Student: The target is the N-terminal MTTase domain of RimO, the ribosomal protein uS12 methylthiotransferase, from Prochlorococcus marinus, and the binder is a 65-residue miniprotein. Here are the two chains.
Target: SKVAFSHVGCEKNLVDTEHMQGLLDKEGYEVDSNINDANVVVVNTCSFIETAREESIRKILEYTNQGKEVIVAGCMAQHFKDELIREIPEIKGLVGTGDYQKIAKVLDRVEQ
Starting binder: MSLDEFKKLSEKEQIRVMRNAGLTEEEIMSQSTPEDLARIAIKKGLSFFTILFAISLYRRLKAAQ

Structure prediction before any mutation:
Amino acid sequence: SKVAFSHVGCEKNLVDTEHMQGLLDKEGYEVDSNINDANVVVVNTCSFIETAREESIRKILEYTNQGKEVIVAGCMAQHFKDELIREIPEIKGLVGTGDYQKIAKVLDRVEQ
Amino acid sequence: MSLDEFKKLSEKEQIRVMRNAGLTEEEIMSQSTPEDLARIAIKKGLSFFTILFAISLYRRLKAAQ
């Protein structure tokens, strides 16, 4: 399956995004820069600032509304996991900060 | 107020909380998707938790019909 990444927030999220992309490429996933072509979107989120938290929610909802399989990664997944799962049950997986090595395992479950 | 505290409120109380925050029941129910609701809430300057409250109430009201 094609996997795309969408990130919200600062440049620091980019390093984590690149790390996860590398892990997925190693596992044979097709990482695509074009979200429109992808079946799966990993939203790498930041919770440092209020506007980033707000935009993260909007992006997550945008992709679930489009029928994408959404995985939420990063600070929002780490700190607001329970709230996200309860209010956006469409989310297919969550990967907290420091757990990005698990991204392939999470995608394997979603692809089943 | 936490999301847990908000979710324990009656529907009538939830509507009042959202109205006081700047979102009427009509504004909430007129949205076709939770994304559209989030867009108007952000435009109104509502905080992250207030957006979650709105989505929670939206889903509750839509589930009721």
How does the starting design sit?

Tutor: It lies across target helices and the loop at Ile88 to Glu90. Binder helix 1 brings Leu3 against the target's Glu83 and Glu87, with Asp4 and Lys7 in salt bridges to target Arg86 and Glu87. On helix 4, Glu35 pairs with target Arg58 but sits close to target Glu62, a like charge. On helix 5, Phe48 fills a pocket formed by target Arg53, Ile57, Met76 and Phe80, and Arg59 bonds with target Glu87 and Glu90. Keep in mind that the structures and the binding outcomes are both computed estimates; nothing here has been measured.

Student: Take Thr33 to Asn first. Thr33 is in the loop before helix 4 and rests against the target's Asn65. What happens?

Tutor: The design is predicted to bind better, so Asn33 is carried forward into the current lead. Asn33 still rests against target Asn65, so the listed contacts don't explain the gain.

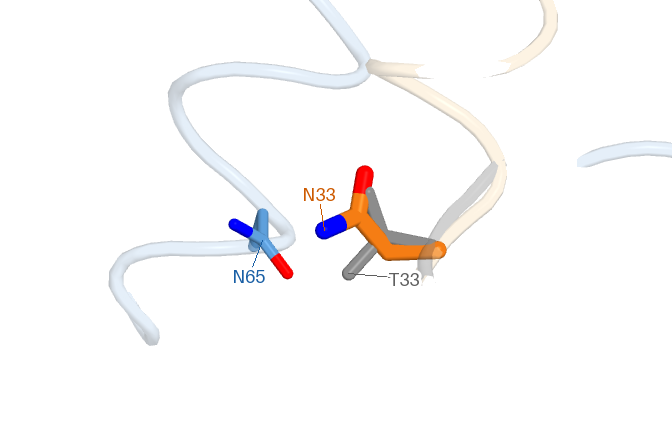
Thr33 to Asn in close-up, with the old side chain in gray, the new one in orange and the target's Asn65 in blue. Each close-up shows one of several predicted models, with close polar atoms joined by dashes; the text counts only contacts that most of the models share.

Student: Next is Ser56 to Arg on helix 5. Ser56 hydrogen-bonds to the target's Glu87. Does a positive charge do more there?

Tutor: It scores about level with the current lead, which stays as it is. Arg56 gains a salt bridge with target Glu87, but binder Lys7 loses its own to the same residue. One ion pair probably just replaces another.

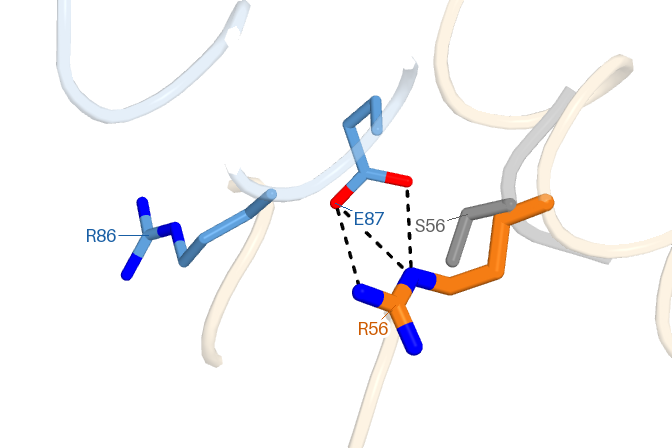
Ser56 to Arg, shown with the target's Arg86 and Glu87.

Student: Now Glu35 to Tyr on helix 4. Glu35 has its salt bridge with target Arg58, touches target Leu61 and Glu62, and has that like charge nearby.

Tutor: The predicted effect is positive, and Tyr35 joins the current lead. It lies against target Leu61, Glu62 and Asn65. The salt bridge is gone, but so is the negative charge beside target Glu62, and an aromatic ring suits contact with Leu61. That is a likely reason, not a proven one.

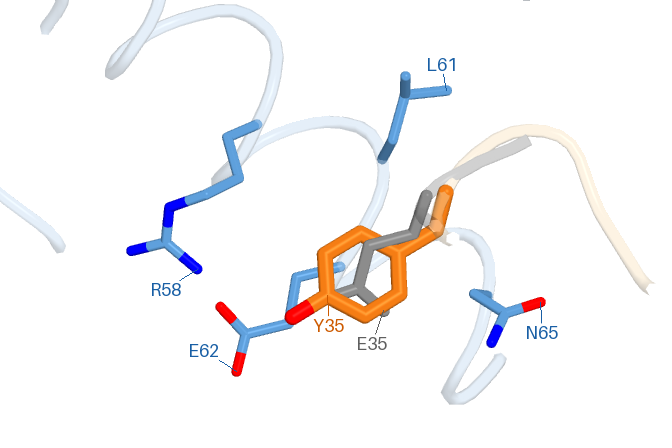
Glu35 to Tyr, shown with the target's Arg58, Leu61, Glu62 and Asn65.

Student: The next design has three replacements: Ala38 to Pro, Ile42 to Val and Arg59 to Met. Ala38 only grazes target Leu61, Ile42 sits on target Glu54 and Arg58, and Arg59 bonds with target Glu87 and Glu90.

Tutor: It is predicted to bind far worse than the current lead, which is kept. No reliable placement of the binder is modelled, so there are no new contacts to read. Proline tends to disrupt a helix, which makes it a suspect, but the three changes can't be separated.

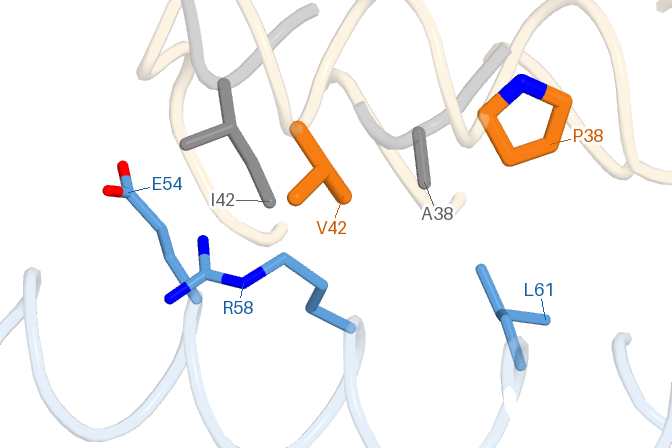
Ala38 to Pro and Ile42 to Val, shown with the target's Glu54, Arg58 and Leu61.

Student: What about Ser56 to Arg again, now that Tyr35 is in place? Here Ser56 merely brushes target Glu87.

Tutor: This time it scores below the current lead, so Ser56 stays. The contacts shift as before: Arg56 gains the salt bridge with target Glu87 and Lys7 loses one. They don't show why the swap costs more in this background.

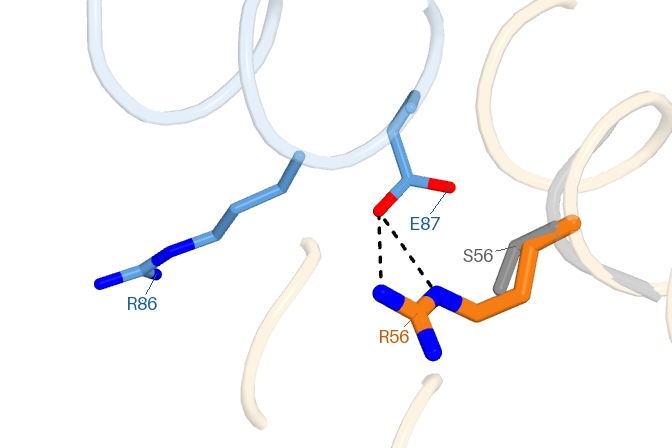
Ser56 to Arg in the lead carrying Tyr35, shown with the target's Arg86 and Glu87.

Student: Then Asp4 to Tyr, Ser47 to Tyr and Phe49 to His together. Asp4 holds target Arg86, Ser47 grazes target Glu50 and Glu54, and Phe49 rests on target Phe80.

Tutor: The combination is computed to be unfavorable, and none of it is kept. Tyr47 now leans on target Glu50 and His49 stays on target Phe80, but Tyr4 makes no lasting contact. Losing the charge pair with Arg86 may contribute, though the design can't isolate it.

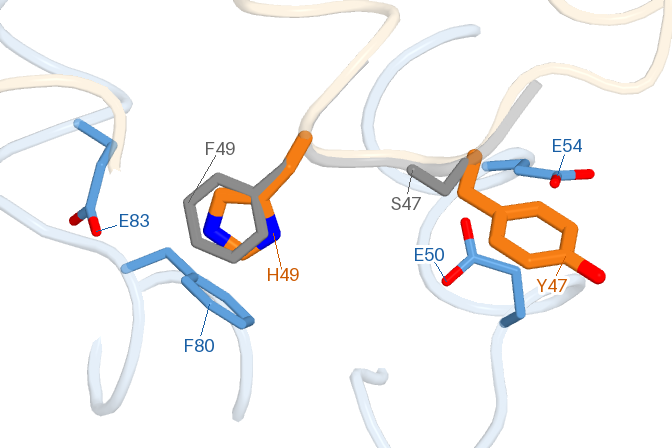
Ser47 to Tyr and Phe49 to His, shown with the target's Glu50, Glu54, Phe80 and Glu83.

Student: Another triple: Leu3 to Asp, Ala38 to Pro and Arg59 to Lys. Leu3 rests on target Glu83 and Glu87, and the other two are as you described.

Tutor: It is predicted to bind far worse, and the current lead is unchanged. Again no trustworthy pose comes out. Asp3 would put a negative charge near two target glutamates, and proline is back in helix 4; either could hurt, and the design can't say which does.

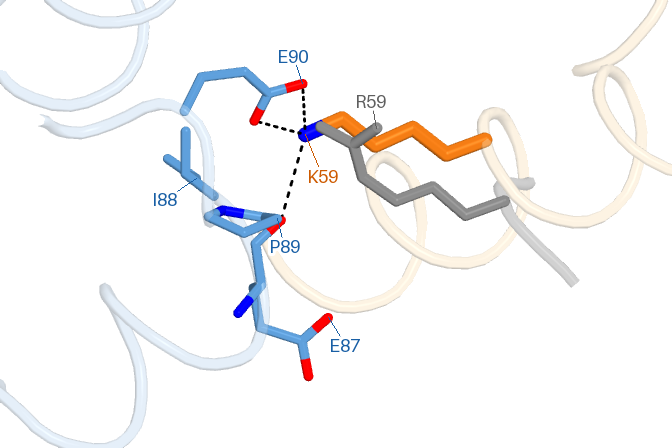
Arg59 to Lys, shown with the target's Glu87, Ile88, Pro89 and Glu90.

Student: Back to a single replacement: Asn33 to Glu. Asn33 rests against target Asn65.

Tutor: The predicted effect is strongly negative, so Asn33 stays. Glu33 hardly meets target Asn65. The likely cost is lost contact, with no new partner for the added charge.

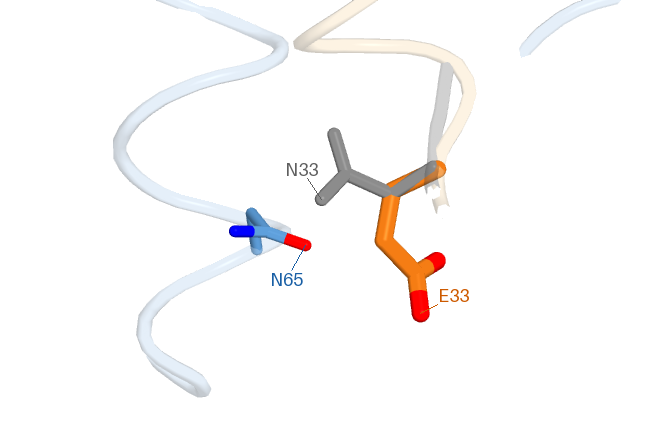
Asn33 to Glu, shown with the target's Asn65.

Student: Now Leu3 to Met, Tyr35 back to Glu, and Phe48 to Ser. Leu3 touches target Glu83 and Glu87; Tyr35 covers target Leu61, Glu62 and Asn65; Phe48 fills its pocket, and its backbone hydrogen-bonds to target Glu50.

Tutor: That one scores far below the current lead and is dropped. Met3 keeps only target Glu87, and Glu35 regains both its salt bridge with target Arg58 and its like-charge neighbor, Glu62. Ser48 keeps the backbone bond and adds another to target Glu50, but leaves the pocket. A small polar side chain can't fill a space that held a phenyl ring, though the blame may be shared.

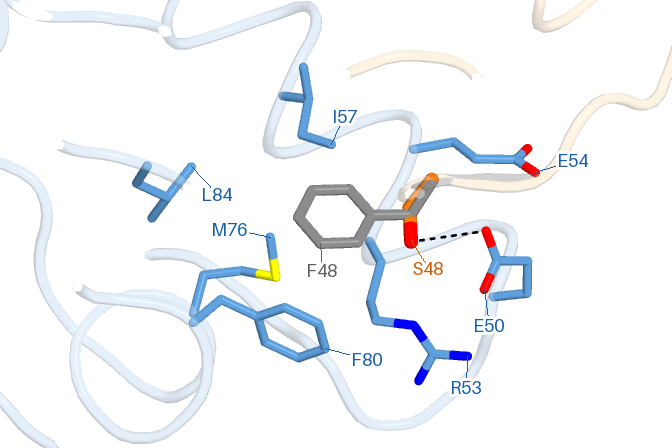
Phe48 to Ser, shown with target residues including Glu50, Arg53, Ile57, Met76 and Phe80.

Student: Ile55 to Met looks mild. Ile55, on helix 5, only skims target Ile57, Leu61 and Glu87.

Tutor: Even so, it is predicted to bind far worse, and Ile55 stays. Met55 still only skims the target, but Tyr35 moves off target Glu62 and Asn65 toward Ile88 and Glu90, and Asn33 loses Asn65. The replacement seems to disturb its neighbors more than its own contacts.

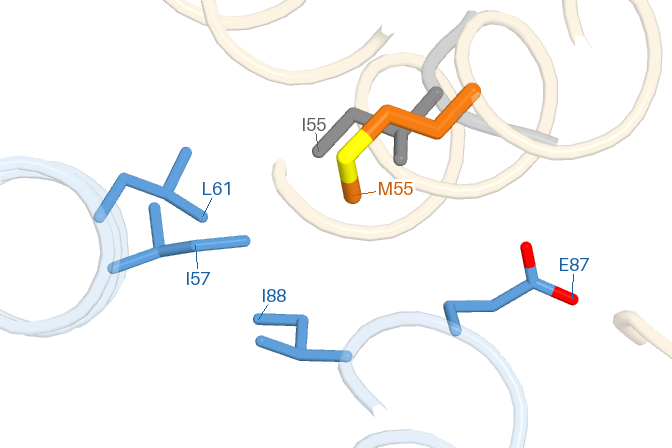
Ile55 to Met, shown with the target's Ile57, Leu61, Glu87 and Ile88.

Student: Arg39 to Glu reverses a charge on helix 4. In the current lead, Arg39 has no lasting target contact.

Tutor: The computed result is essentially unchanged, so the replacement isn't adopted. Glu39 forms a salt bridge with target Arg58, as opposite charges can, while binder Ile51 loses target Ile57. The two may offset each other.

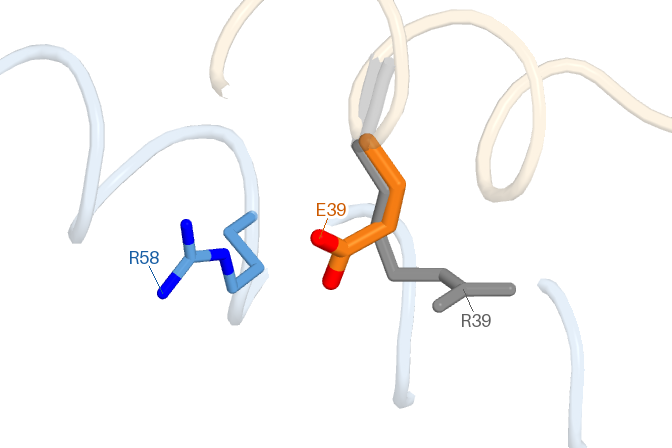
Arg39 to Glu, shown with the target's Arg58.

Student: Next come Leu3 to Met, Ile40 to Leu and Ser47 to Thr. Leu3 sits on target Glu83 and Glu87, Ile40 has no lasting target contact, and Ser47 grazes target Glu50 and Glu54.

Tutor: Together they are computed to be favorable, and all three enter the current lead. Met3 keeps both glutamates, Thr47 now rests on target Glu50, and Tyr35 gains a hydrogen bond to target Arg58. Leu40 still makes no lasting contact. The credit can't be divided among them.

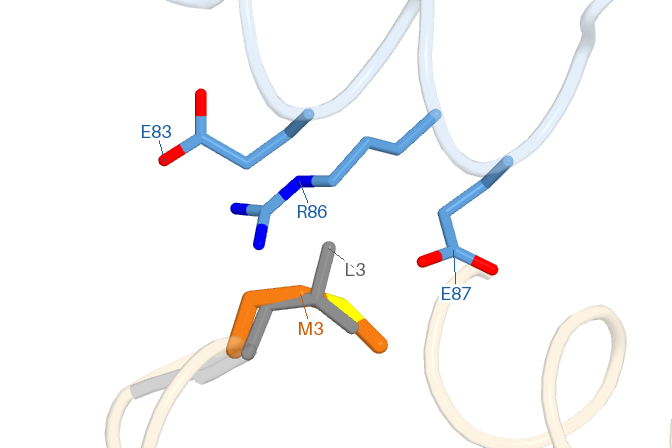
Leu3 to Met, shown with the target's Glu83, Arg86 and Glu87.

Student: Can Phe48 become Ile, and stay greasy? Phe48 still holds the pocket of target Arg53, Ile57, Met76 and Phe80.

Tutor: It is predicted to bind far worse, and Phe48 stays. The model gives no dependable pose. Since this replacement is alone, the loss belongs to position 48: being hydrophobic is apparently not enough, and the larger aromatic ring probably matters.

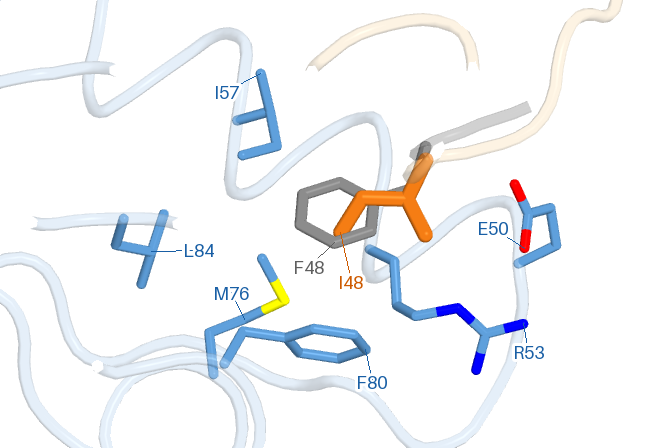
Phe48 to Ile, shown with target residues including Arg53, Ile57, Met76 and Phe80.

Student: And Ser2 to Thr, Arg39 to Lys and Phe48 to Ser? Neither Ser2 nor Arg39 has a lasting target contact, while Phe48 fills the pocket.

Tutor: The design scores below the current lead, so nothing changes. Ser48 keeps its backbone bond to target Glu50, adds another there and touches Arg53, but gives up Ile57, Met76 and Phe80. That lost hydrophobic contact is the likeliest cost, though three changes came together.

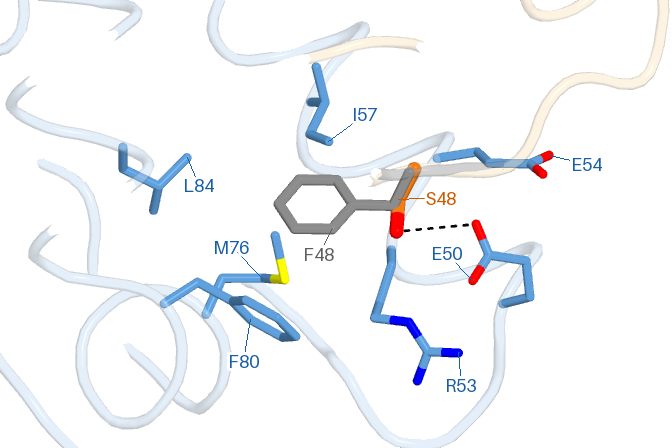
Phe48 to Ser in the lead carrying Met3, Leu40 and Thr47, shown with target residues including Glu50, Arg53, Met76 and Phe80.

Student: Does Ile55 to Met fare differently in this newer lead? Ile55 now grazes target Leu61 and Glu87.

Tutor: No, the predicted effect is again strongly negative, and Ile55 is kept. Met55 actually rests more firmly on target Leu61, but Tyr35 loses its hydrogen bond to Arg58 and Ser56 loses its bond to Glu87. Those neighboring losses may outweigh the gain.

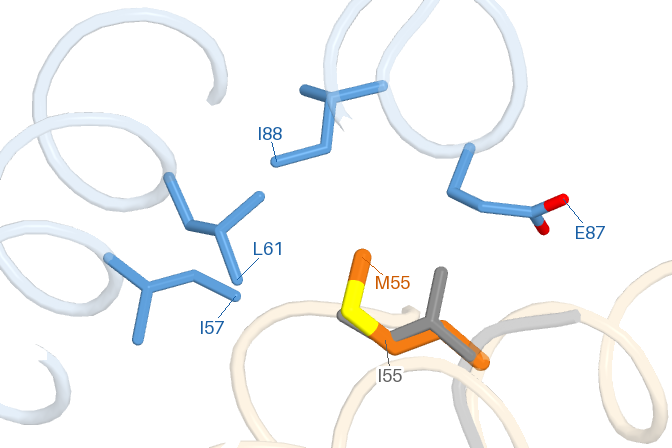
Ile55 to Met in the newer lead, shown with the target's Ile57, Leu61, Glu87 and Ile88.

Student: Then Asn33 to Gln, Tyr35 to Gln and Phe49 to Tyr. Asn33 touches target Asn65; Tyr35 covers Leu61, Glu62 and Asn65 and bonds to Arg58; Phe49 rests on Phe80.

Tutor: It is predicted to bind far worse and is set aside. Tyr49 gains a hydrogen bond to target Glu83, and Gln35 keeps its packing but loses the bond to Arg58. Gln33 scarcely reaches Asn65. The contacts don't single out a culprit.

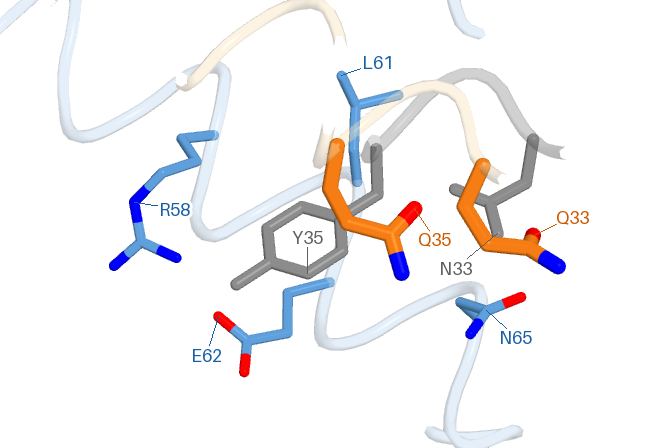
Asn33 to Gln and Tyr35 to Gln, shown with the target's Arg58, Leu61, Glu62 and Asn65.

Student: And Met3 to Pro, Ala38 to Glu and Phe48 to Lys? Met3 sits on target Glu83 and Glu87, Ala38 grazes Leu61, and Phe48 fills the pocket.

Tutor: That scores far below the current lead, with no reliable pose. A charged lysine is a poor match for a largely hydrophobic pocket, but the other two changes may matter as well.

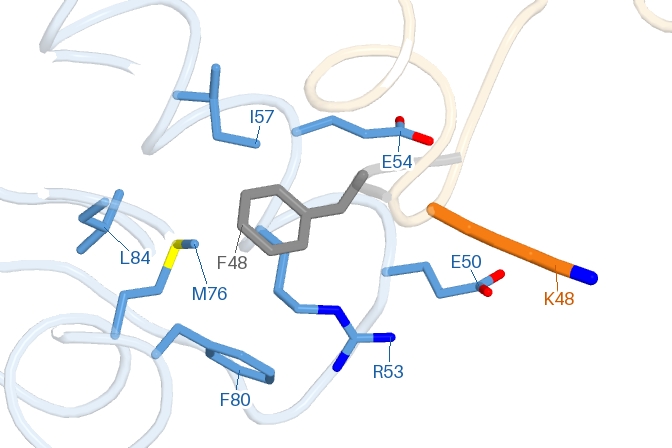
Phe48 to Lys, shown with target residues including Arg53, Ile57, Met76 and Phe80.

Student: So which design ends up best overall?

Tutor: The one carrying Leu3 to Met, Thr33 to Asn, Glu35 to Tyr, Ile40 to Leu and Ser47 to Thr. It is predicted to bind far better than the starting design.
Final binder: MSMDEFKKLSEKEQIRVMRNAGLTEEEIMSQSNPYDLARLAIKKGLTFFTILFAISLYRRLKAAQ

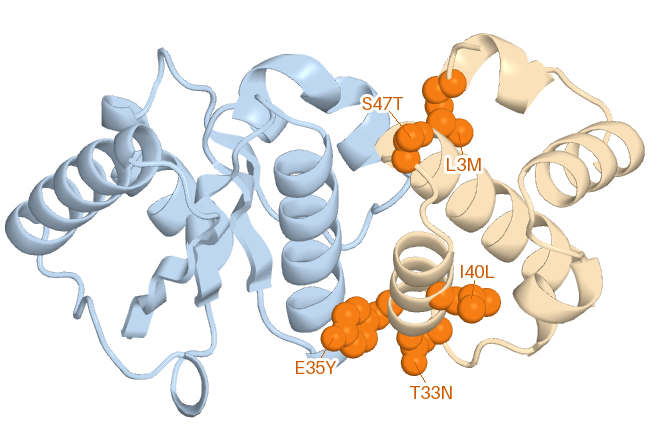
The whole final complex, with the target in pale blue, the binder in pale orange and the side chains that differ from the start as orange spheres.

Student: What does this target want from a binder, then?

Tutor: The predictions favor Phe at 48, filling the pocket of target Arg53, Ile57, Met76 and Phe80. Ile fails there alone, and every design with Ser or Lys there also scores lower. At 35 they favor Tyr over Glu, against target Leu61, Glu62 and Asn65. At 33 they favor Asn over Thr and clearly disfavor Glu. Ile55 should stay, since Met is costly both times, and Ser56 gains nothing from becoming Arg.

Around the edge, charges that complement the target look sensible: Asp4 facing Arg86, Lys7 facing Glu87, and Arg59 facing Glu87 and Glu90. That is less certain, because Asp4 and Arg59 change only in groups and Lys7 is never replaced. The same caution covers Phe49 on target Phe80 and Ile42 on Glu54 and Arg58. Met3, Leu40 and Thr47 are favored only as a set. Position 39 appears to tolerate Glu.

As for what to avoid, the predictions speak against shrinking or charging residue 48 and against a negative charge at 33. Proline at 38 is best avoided too, though it is never tested alone.